# Fitting a nanobody to an archaeal SUI1 homolog

A surface that mixes hydrophobic side chains with carboxylates poses a chemical dilemma. Covering the hydrophobic groups is favorable, but covering their charged neighbors strips away water that a binder must replace with polar partners. The archaeal protein translation factor SUI1 homolog presents such a surface, formed mainly by helices and loops, and the binder here is a nanobody (VHH).

Target sequence: MSVEILDSILKGVFKEQQVIKIRVEKRKGHRDVTIITGFDTKDPELRKIVSELKSKLACGGTIKDDHVELQGDHRHKVKEFLIAKGFSESNILVE

Starting nanobody: EVQLQASGGGLVQAGGSLRLSCAASRSIPNIKREGWYRQAPGKQRELVASITDDGSTDYPDSVKGRFAISRDNAENTVYLQMNSLKPEDTAVYYCNTKPGFALAFWGQGTQVTVSS

Computed backbone of the complex, before any changes:
């Protein structure tokens, strides 16, 4: 077993509780983009969740390899959405 | 915050039984799968039991018929009943809970040692 594989397994074992992080990134033209990490981008259910978010927030967005992007600054609206889905506020970090 | 607490490990003689518990500090939304894993020193972590939201269970051949996973949704707790234990079952046992669309939560491990 390679050291990289073992290291990845050990980090997964000792990783703390899952935290969903929501931040804003400034883009060209003074545009804000909401960045969400902590989602499982390989889970097909995420497409449904992102579609629901885009509809509720009336914004564009996309799923990238390791995060979700939503056009605009929706940090607090996304947090409220996740709480409504049953996530604990302590597992959601708005930056 | 949601924390998973794994407990019930210990020292047991071969042929004996142990019951592990994995309790969540709060309910976790939209659970798709819960599982028990184990890791012996120098080995890769391996799945030993899983249960999906529809109640389907899965076990590797090495523990099938000896281990049983169960869930108590009212207590936010998942159990692993381990029977007919063998020295090769010696490992640190970990639980996880996978909600839909989000990455899994992992608990701290509990040591299981099976002596001859």

Every structure and outcome below is a computational prediction, not a measurement. Numbering runs sequentially along each chain rather than following an antibody scheme.

In the starting model, most contacts come from the nanobody's CDR3. Its F101 sits among target F39, E45, L46, I49, L82 and F87, its K98 pairs with target D40 and D43, and its backbone hydrogen-bonds to target G38, D40 and D43. All mutations are in the nanobody. Each variant is built from and compared with the reference, the best design up to that point.

## A102→H

With A102→H, the modelled interface deteriorates. The CDR3 alanine rests against target F87, whereas the histidine variant has no reliable placement on the target. The larger, polar ring may be hard to accommodate in the loop as it stands, and the starting design remains the reference.

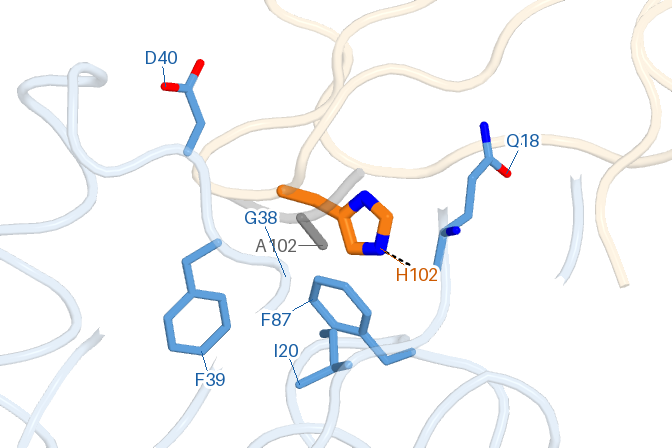
A102→H near target Q18, I20 and F87, with the old side chain gray, the new one orange and target residues blue. Throughout, dashed lines are the polar contacts of just the one model drawn; only those that persist from model to model count as bonds in the text.

## F101→L

F101→L underperforms in silico. The phenylalanine occupies the hydrophobic pocket around target F39, L46, I49 and F87, and with leucine the binding geometry becomes uncertain. In this version of CDR3, the smaller side chain may fill the pocket less well. F101 stays.

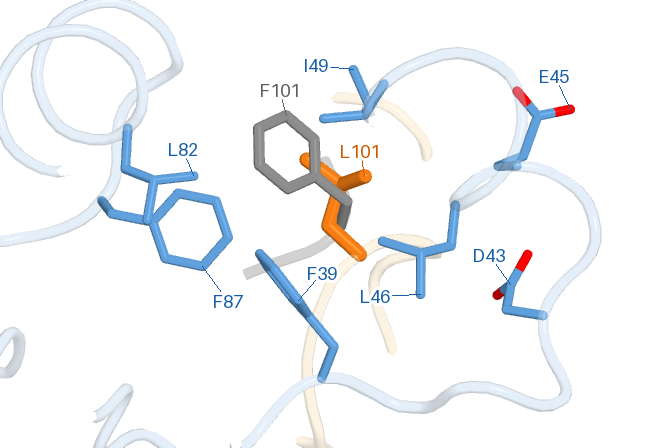
F101→L among target F39, L46, I49 and F87.

## K32→Y

K32→Y is predicted to destabilize the complex and is not kept. The CDR1 lysine forms a salt bridge with target E45, which neutral tyrosine cannot reproduce. That loss plausibly explains why the variant finds no well-defined orientation.

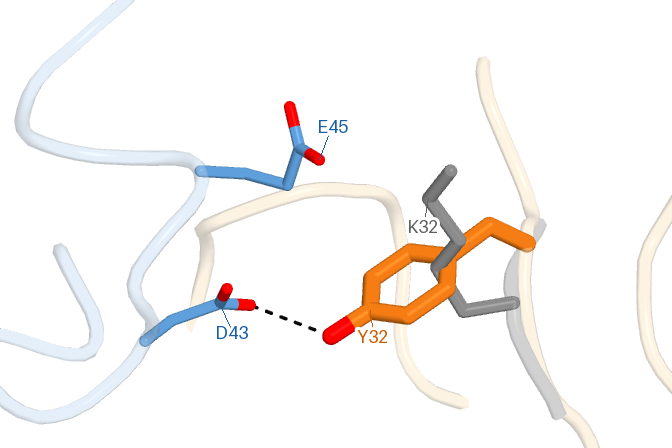
K32→Y beside target D43 and E45.

## F105→W

The modelled interface improves with F105→W, and this variant becomes the reference. Phenylalanine at this CDR3 position contacts only target Q18, while tryptophan also reaches target F87 and N91. Its broader ring probably suits a patch combining amide and aromatic groups.

The nanobody shifts as well. Framework W106 gains a backbone hydrogen bond to target Q18, while hydrogen bonds from nanobody V2, N30 and F101 to target N91, E45 and D43, respectively, disappear.

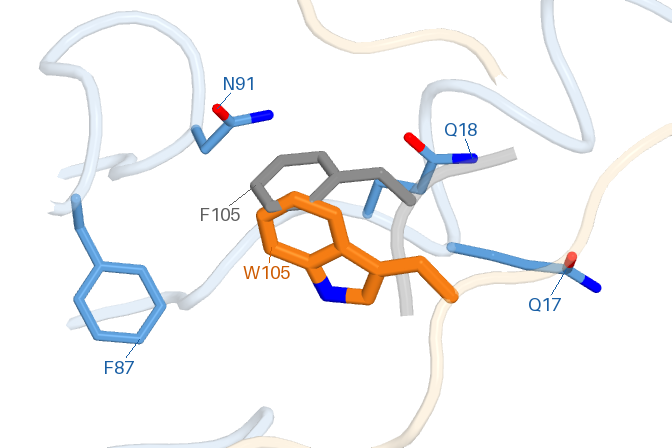
F105→W with target Q17, Q18, F87 and N91.

## G100→R/F101→M/W105→N

G100→R/F101→M/W105→N underperforms by a wide margin and is discarded. In the reference, G100 grazes target D43 and E45, F101 fills the pocket, and W105 covers target Q18, F87 and N91. The variant has no dependable binding geometry. Losing both aromatic rings could outweigh any attraction between arginine and the target's acids, but the three effects cannot be separated.

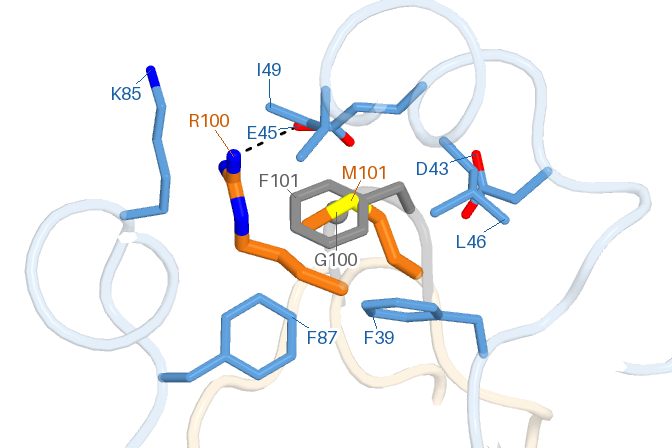
G100→R and F101→M near target F39, D43, E45 and F87.

## K98→A

K98→A is predicted to destabilize the complex severely. This CDR3 lysine forms salt bridges with D40 and D43 in a target loop, and without it the model cannot place the nanobody reliably. Alanine offers neither charge nor reach, so the aspartates presumably lose an important partner. K98 is retained.

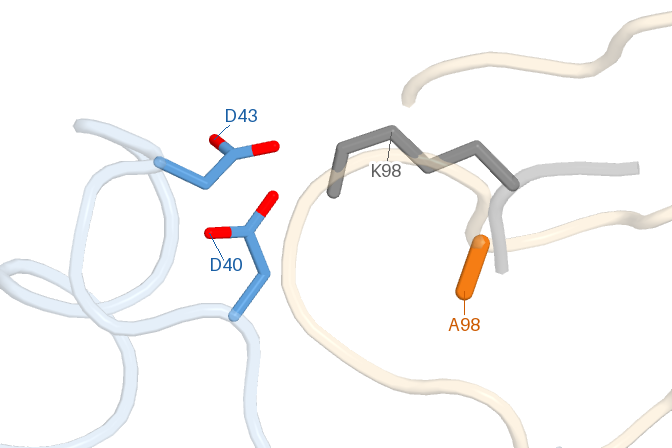
K98→A beside target D40 and D43.

## A102→H/L103→K/A104→P

A102→H/L103→K/A104→P outperforms the reference in silico, and all three mutations are carried forward. H102 keeps alanine's contact with target F87 and adds target Q18 and I20. K103 preserves the backbone hydrogen bond and contact with target G38 but gives up leucine's contacts with target F39 and D40. P104 brushes target Q17, where alanine had no steady partner.

Nanobody V2 and W106 gain backbone hydrogen bonds to target Q18 and Q17, respectively, while nanobody E1 loses its bond to target S90 and nanobody P29 leaves target G86 and F87.

Histidine alone was unfavorable in the starting design, so its surroundings, now including W105, appear to matter. Proline may stiffen the loop helpfully, but no single mutation can be given the credit.

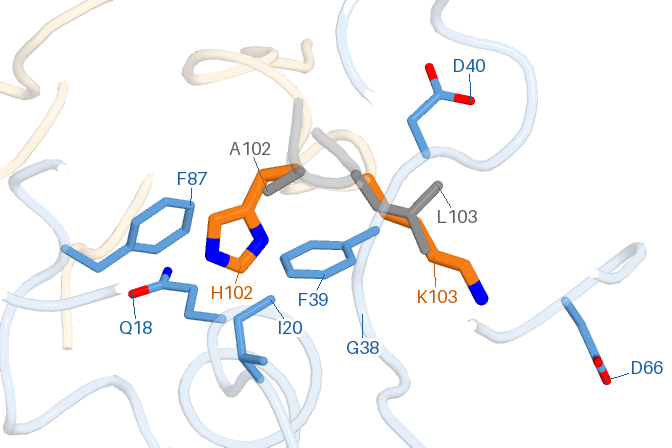
A102→H and L103→K with target Q18, I20, G38, D40 and F87.

## D53→S/P99→V/G100→M

The modelled interface deteriorates sharply with D53→S/P99→V/G100→M, leaving the reference unchanged. D53 in CDR2 and P99 in CDR3 have no steady target partners, and G100 only skims target D43, so lost contacts do not explain the variant's uncertain placement. Proline restricts the backbone and glycine permits unusual angles, and replacing both may reshape CDR3.

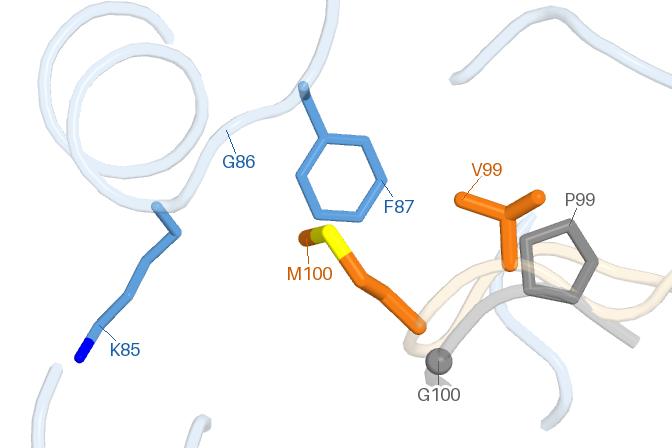
P99→V and G100→M near target K85, G86 and F87.

## G100→E/F101→Y/P104→I

G100→E/F101→Y/P104→I is predicted to be strongly destabilizing and is set aside. G100 and P104 lightly touch target D43 and Q17, respectively, while F101 occupies the pocket. No clear binding mode emerges for the variant. Glutamate brings negative charge near target acids, tyrosine adds a hydroxyl to a largely nonpolar site, and isoleucine removes a backbone constraint. Any of these could contribute.

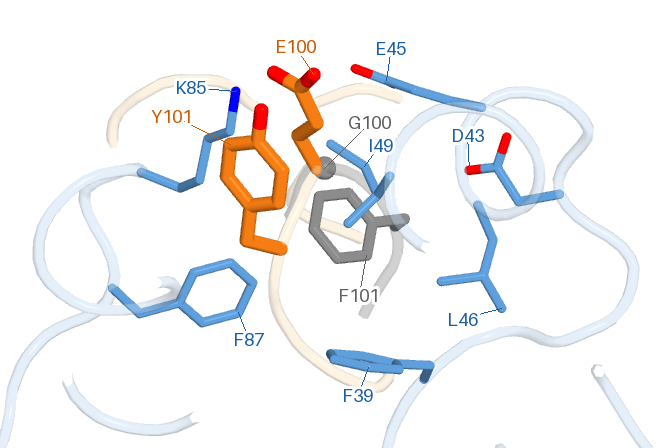
G100→E and F101→Y, laid onto the reference pose, near target F39, D43, E45 and F87.

## W105→Y

W105→Y performs far worse in silico. Tryptophan now lies against target Q17 and Q18, and tyrosine leaves the complex poorly defined. Together with the earlier gain over phenylalanine, this suggests that the site favors the broad indole surface over a single aromatic ring. W105 stays.

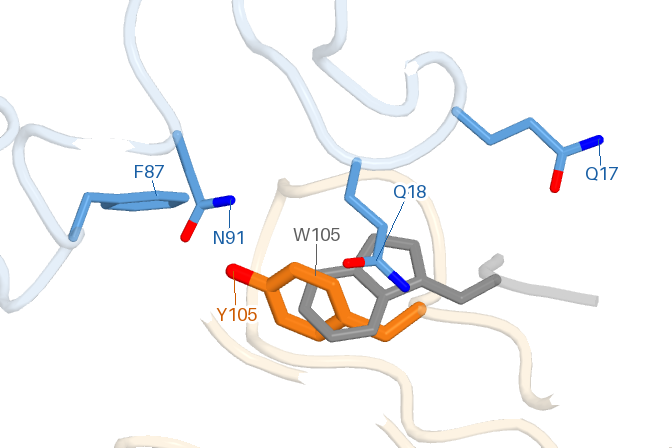
W105→Y near target Q17, Q18, F87 and N91.

## F101→Y/K103→Y/W105→F

With F101→Y/K103→Y/W105→F, the modelled interface deteriorates greatly, and the reference stands. The mutations alter the pocket residue, the residue against target G38, and the ring covering target Q17 and Q18. The variant cannot be positioned with confidence. Earlier results make the loss of tryptophan a likely contributor, although either tyrosine may add to the cost.

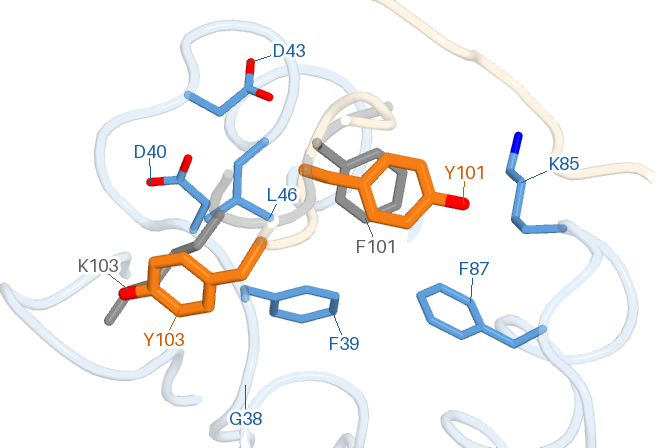
F101→Y and K103→Y with target G38, F39, D40, L46 and F87.

## H102→S

H102→S is predicted to destabilize the complex substantially and is not adopted. Histidine spans target Q18, I20 and F87, but serine reaches only F87. Nanobody W105 and W106 also lose hold of target Q17. New contacts from nanobody E1, P29 and W105 to target S90, G86 and N91, respectively, do not compensate. Serine seems too small to support this arrangement of the loop.

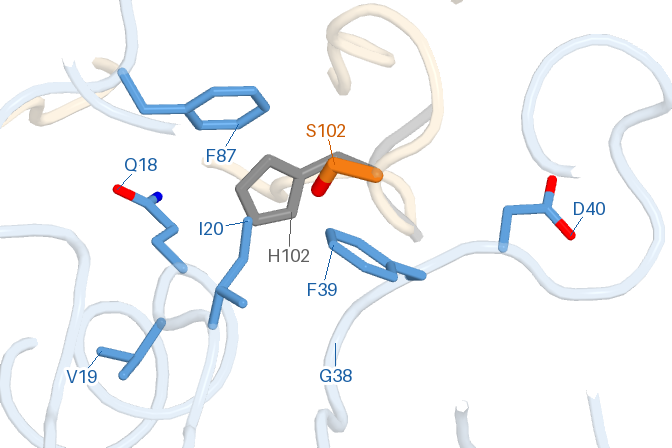
H102→S among target Q18, I20 and F87.

## H102→T

H102→T also underperforms in silico, though less severely than serine. Threonine contacts target I20 and F87, probably helped by its extra methyl group, but misses target Q18. Nanobody K98, K103 and W105 lose close packing with target D40, G38 and Q17, respectively. Gains elsewhere, including a salt bridge from nanobody E1 to target K15, fall short, so H102 remains.

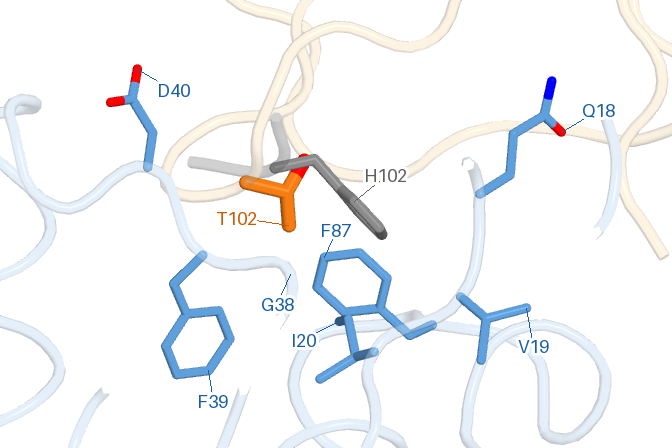
H102→T among target Q18, I20 and F87.

## F101→L

This time F101→L is predicted to stabilize the complex greatly, and the variant becomes the reference. Leucine keeps phenylalanine's contacts with target F39, D43, L46, I49 and F87, along with the backbone hydrogen bond to target D40. It adds target E45, and neighboring H102 now reaches target N91.

The same mutation was unfavorable in the starting design. Since then, positions 102 through 105 have changed and the nanobody has shifted, so the loop may now enter the pocket in a way that suits a compact, branched side chain. The modest contact changes do not fully explain the size of the gain.

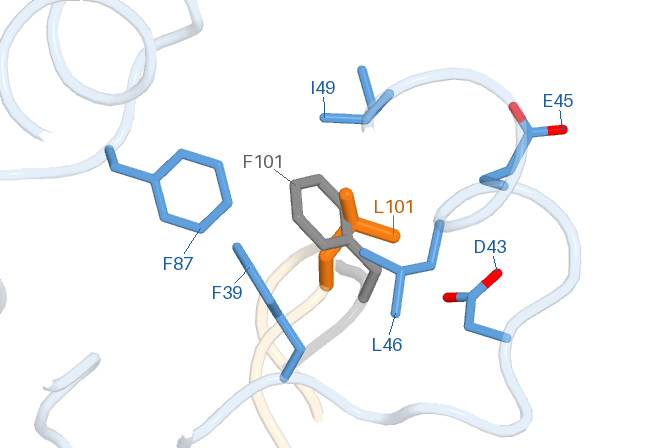
F101→L with target F39, D43, E45, L46, I49 and F87.

## P99→V/G100→M/L101→F

P99→V/G100→M/L101→F falls far behind the reference in silico and is dropped. P99 and G100 make little or no target contact, whereas L101 fills the pocket, and the variant has no trustworthy placement. Restoring phenylalanine reverses a large gain, and replacing the proline and glycine may also disturb the loop.

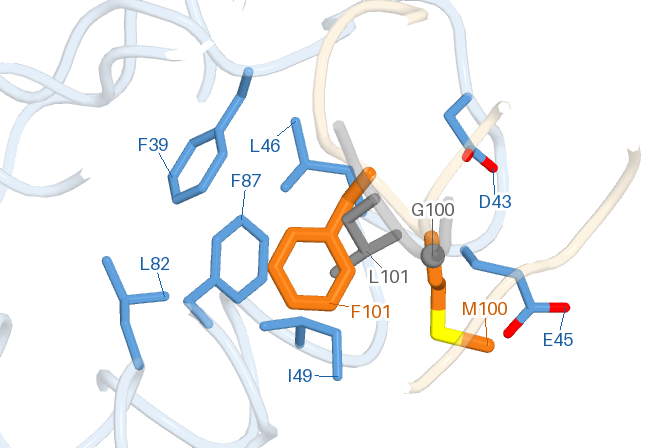
G100→M and L101→F near target F39, E45, L46, I49 and F87.

## R33→I

R33→I causes a steep deterioration of the modelled interface. The CDR1 arginine makes only a glancing contact with target D40, too little to explain why the isoleucine variant lacks a defined orientation. Arginine may contribute longer-range attraction to the acidic loop or support the nanobody's own structure. R33 is kept.

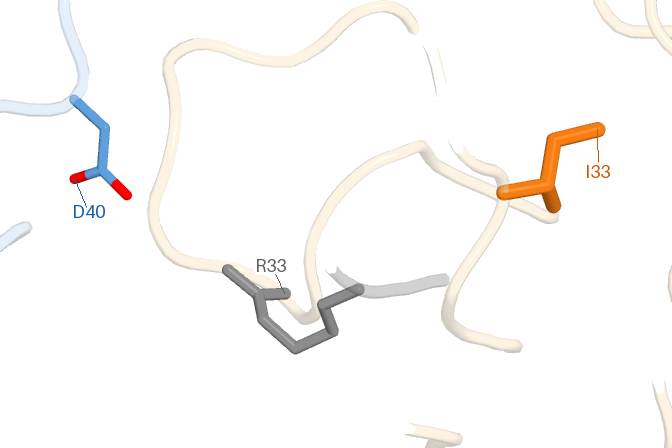
R33→I, laid onto the reference pose, near target D40.

## L101→I

L101→I leaves the modelled interface about as favorable as before, and leucine stays in the reference. Isoleucine retains the backbone hydrogen bond to target D40 and the pocket contacts except target L46. Nanobody K98 and H102 lose close packing with target D43 and N91, respectively, at little apparent cost. In this loop, aliphatic character and size seem to matter more than where the side chain branches.

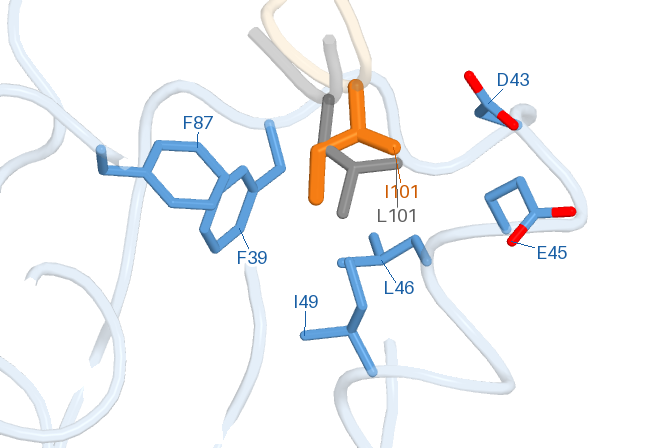
L101→I with target F39, E45, L46, I49 and F87.

## D53→S/G100→M/L101→F

D53→S/G100→M/L101→F is predicted to destabilize the complex markedly and is not kept. S53, like the aspartate, has no steady target contact, while M100 lies against target E45. F101 keeps the backbone bond to target D40 and adds one to target D43, but loses leucine's packing with target F39, D43 and L46. Nanobody K98 and H102 also lose packing with target D43 and N91. Poorer pocket filling is a plausible cause, although the mutations' effects are not separated.

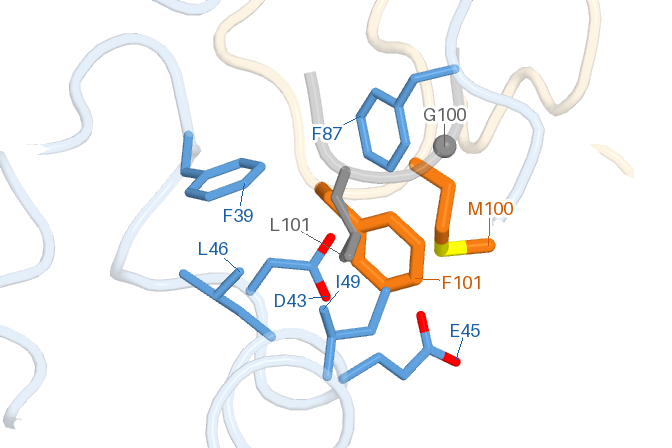
G100→M and L101→F near target F39, D43, E45, L46 and F87.

## What this target favors

The best design carries F101→L/A102→H/L103→K/A104→P/F105→W. It far outperforms the starting nanobody in silico, and its interface is predicted with confidence.

Final nanobody: EVQLQASGGGLVQAGGSLRLSCAASRSIPNIKREGWYRQAPGKQRELVASITDDGSTDYPDSVKGRFAISRDNAENTVYLQMNSLKPEDTAVYYCNTKPGLHKPWWGQGTQVTVSS

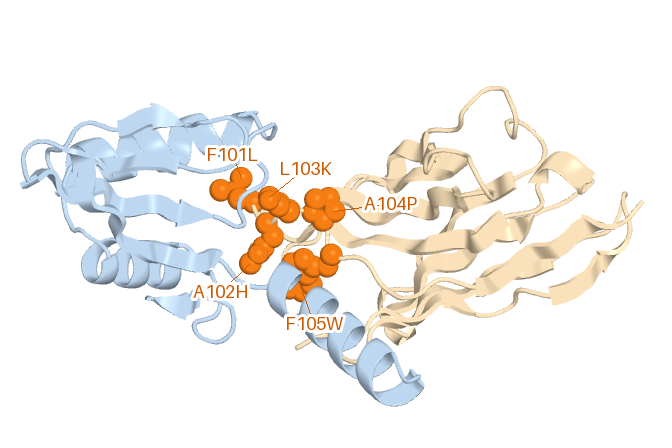
The final complex, with the target pale blue, the nanobody pale orange and side chains that differ from the start as orange spheres.

The predictions favor an interface carried by CDR3. Nanobody position 98 needs a positive side chain that reaches target D40 and D43. Position 101 needs a hydrophobic residue for the pocket around target F39, L46, I49 and F87, with leucine or isoleucine preferred once the loop reads H102, K103, P104 and W105. In that setting, histidine at 102 bridges target I20, F87 and N91, and tryptophan at 105 covers target Q17, Q18 and N91. Backbone hydrogen bonds from nanobody positions 101 and 103 to target D40 and G38 persist from start to finish.

The models discourage small polar residues at 102, smaller rings at 105, and removal of the positive side chains at 32, 33 or 98. Replacing P99 or G100 also looks risky, although both were changed only alongside other mutations. Above all, the predicted preferences at 101 and 102 depend on their neighbors, so a side chain should be judged together with the loop that presents it.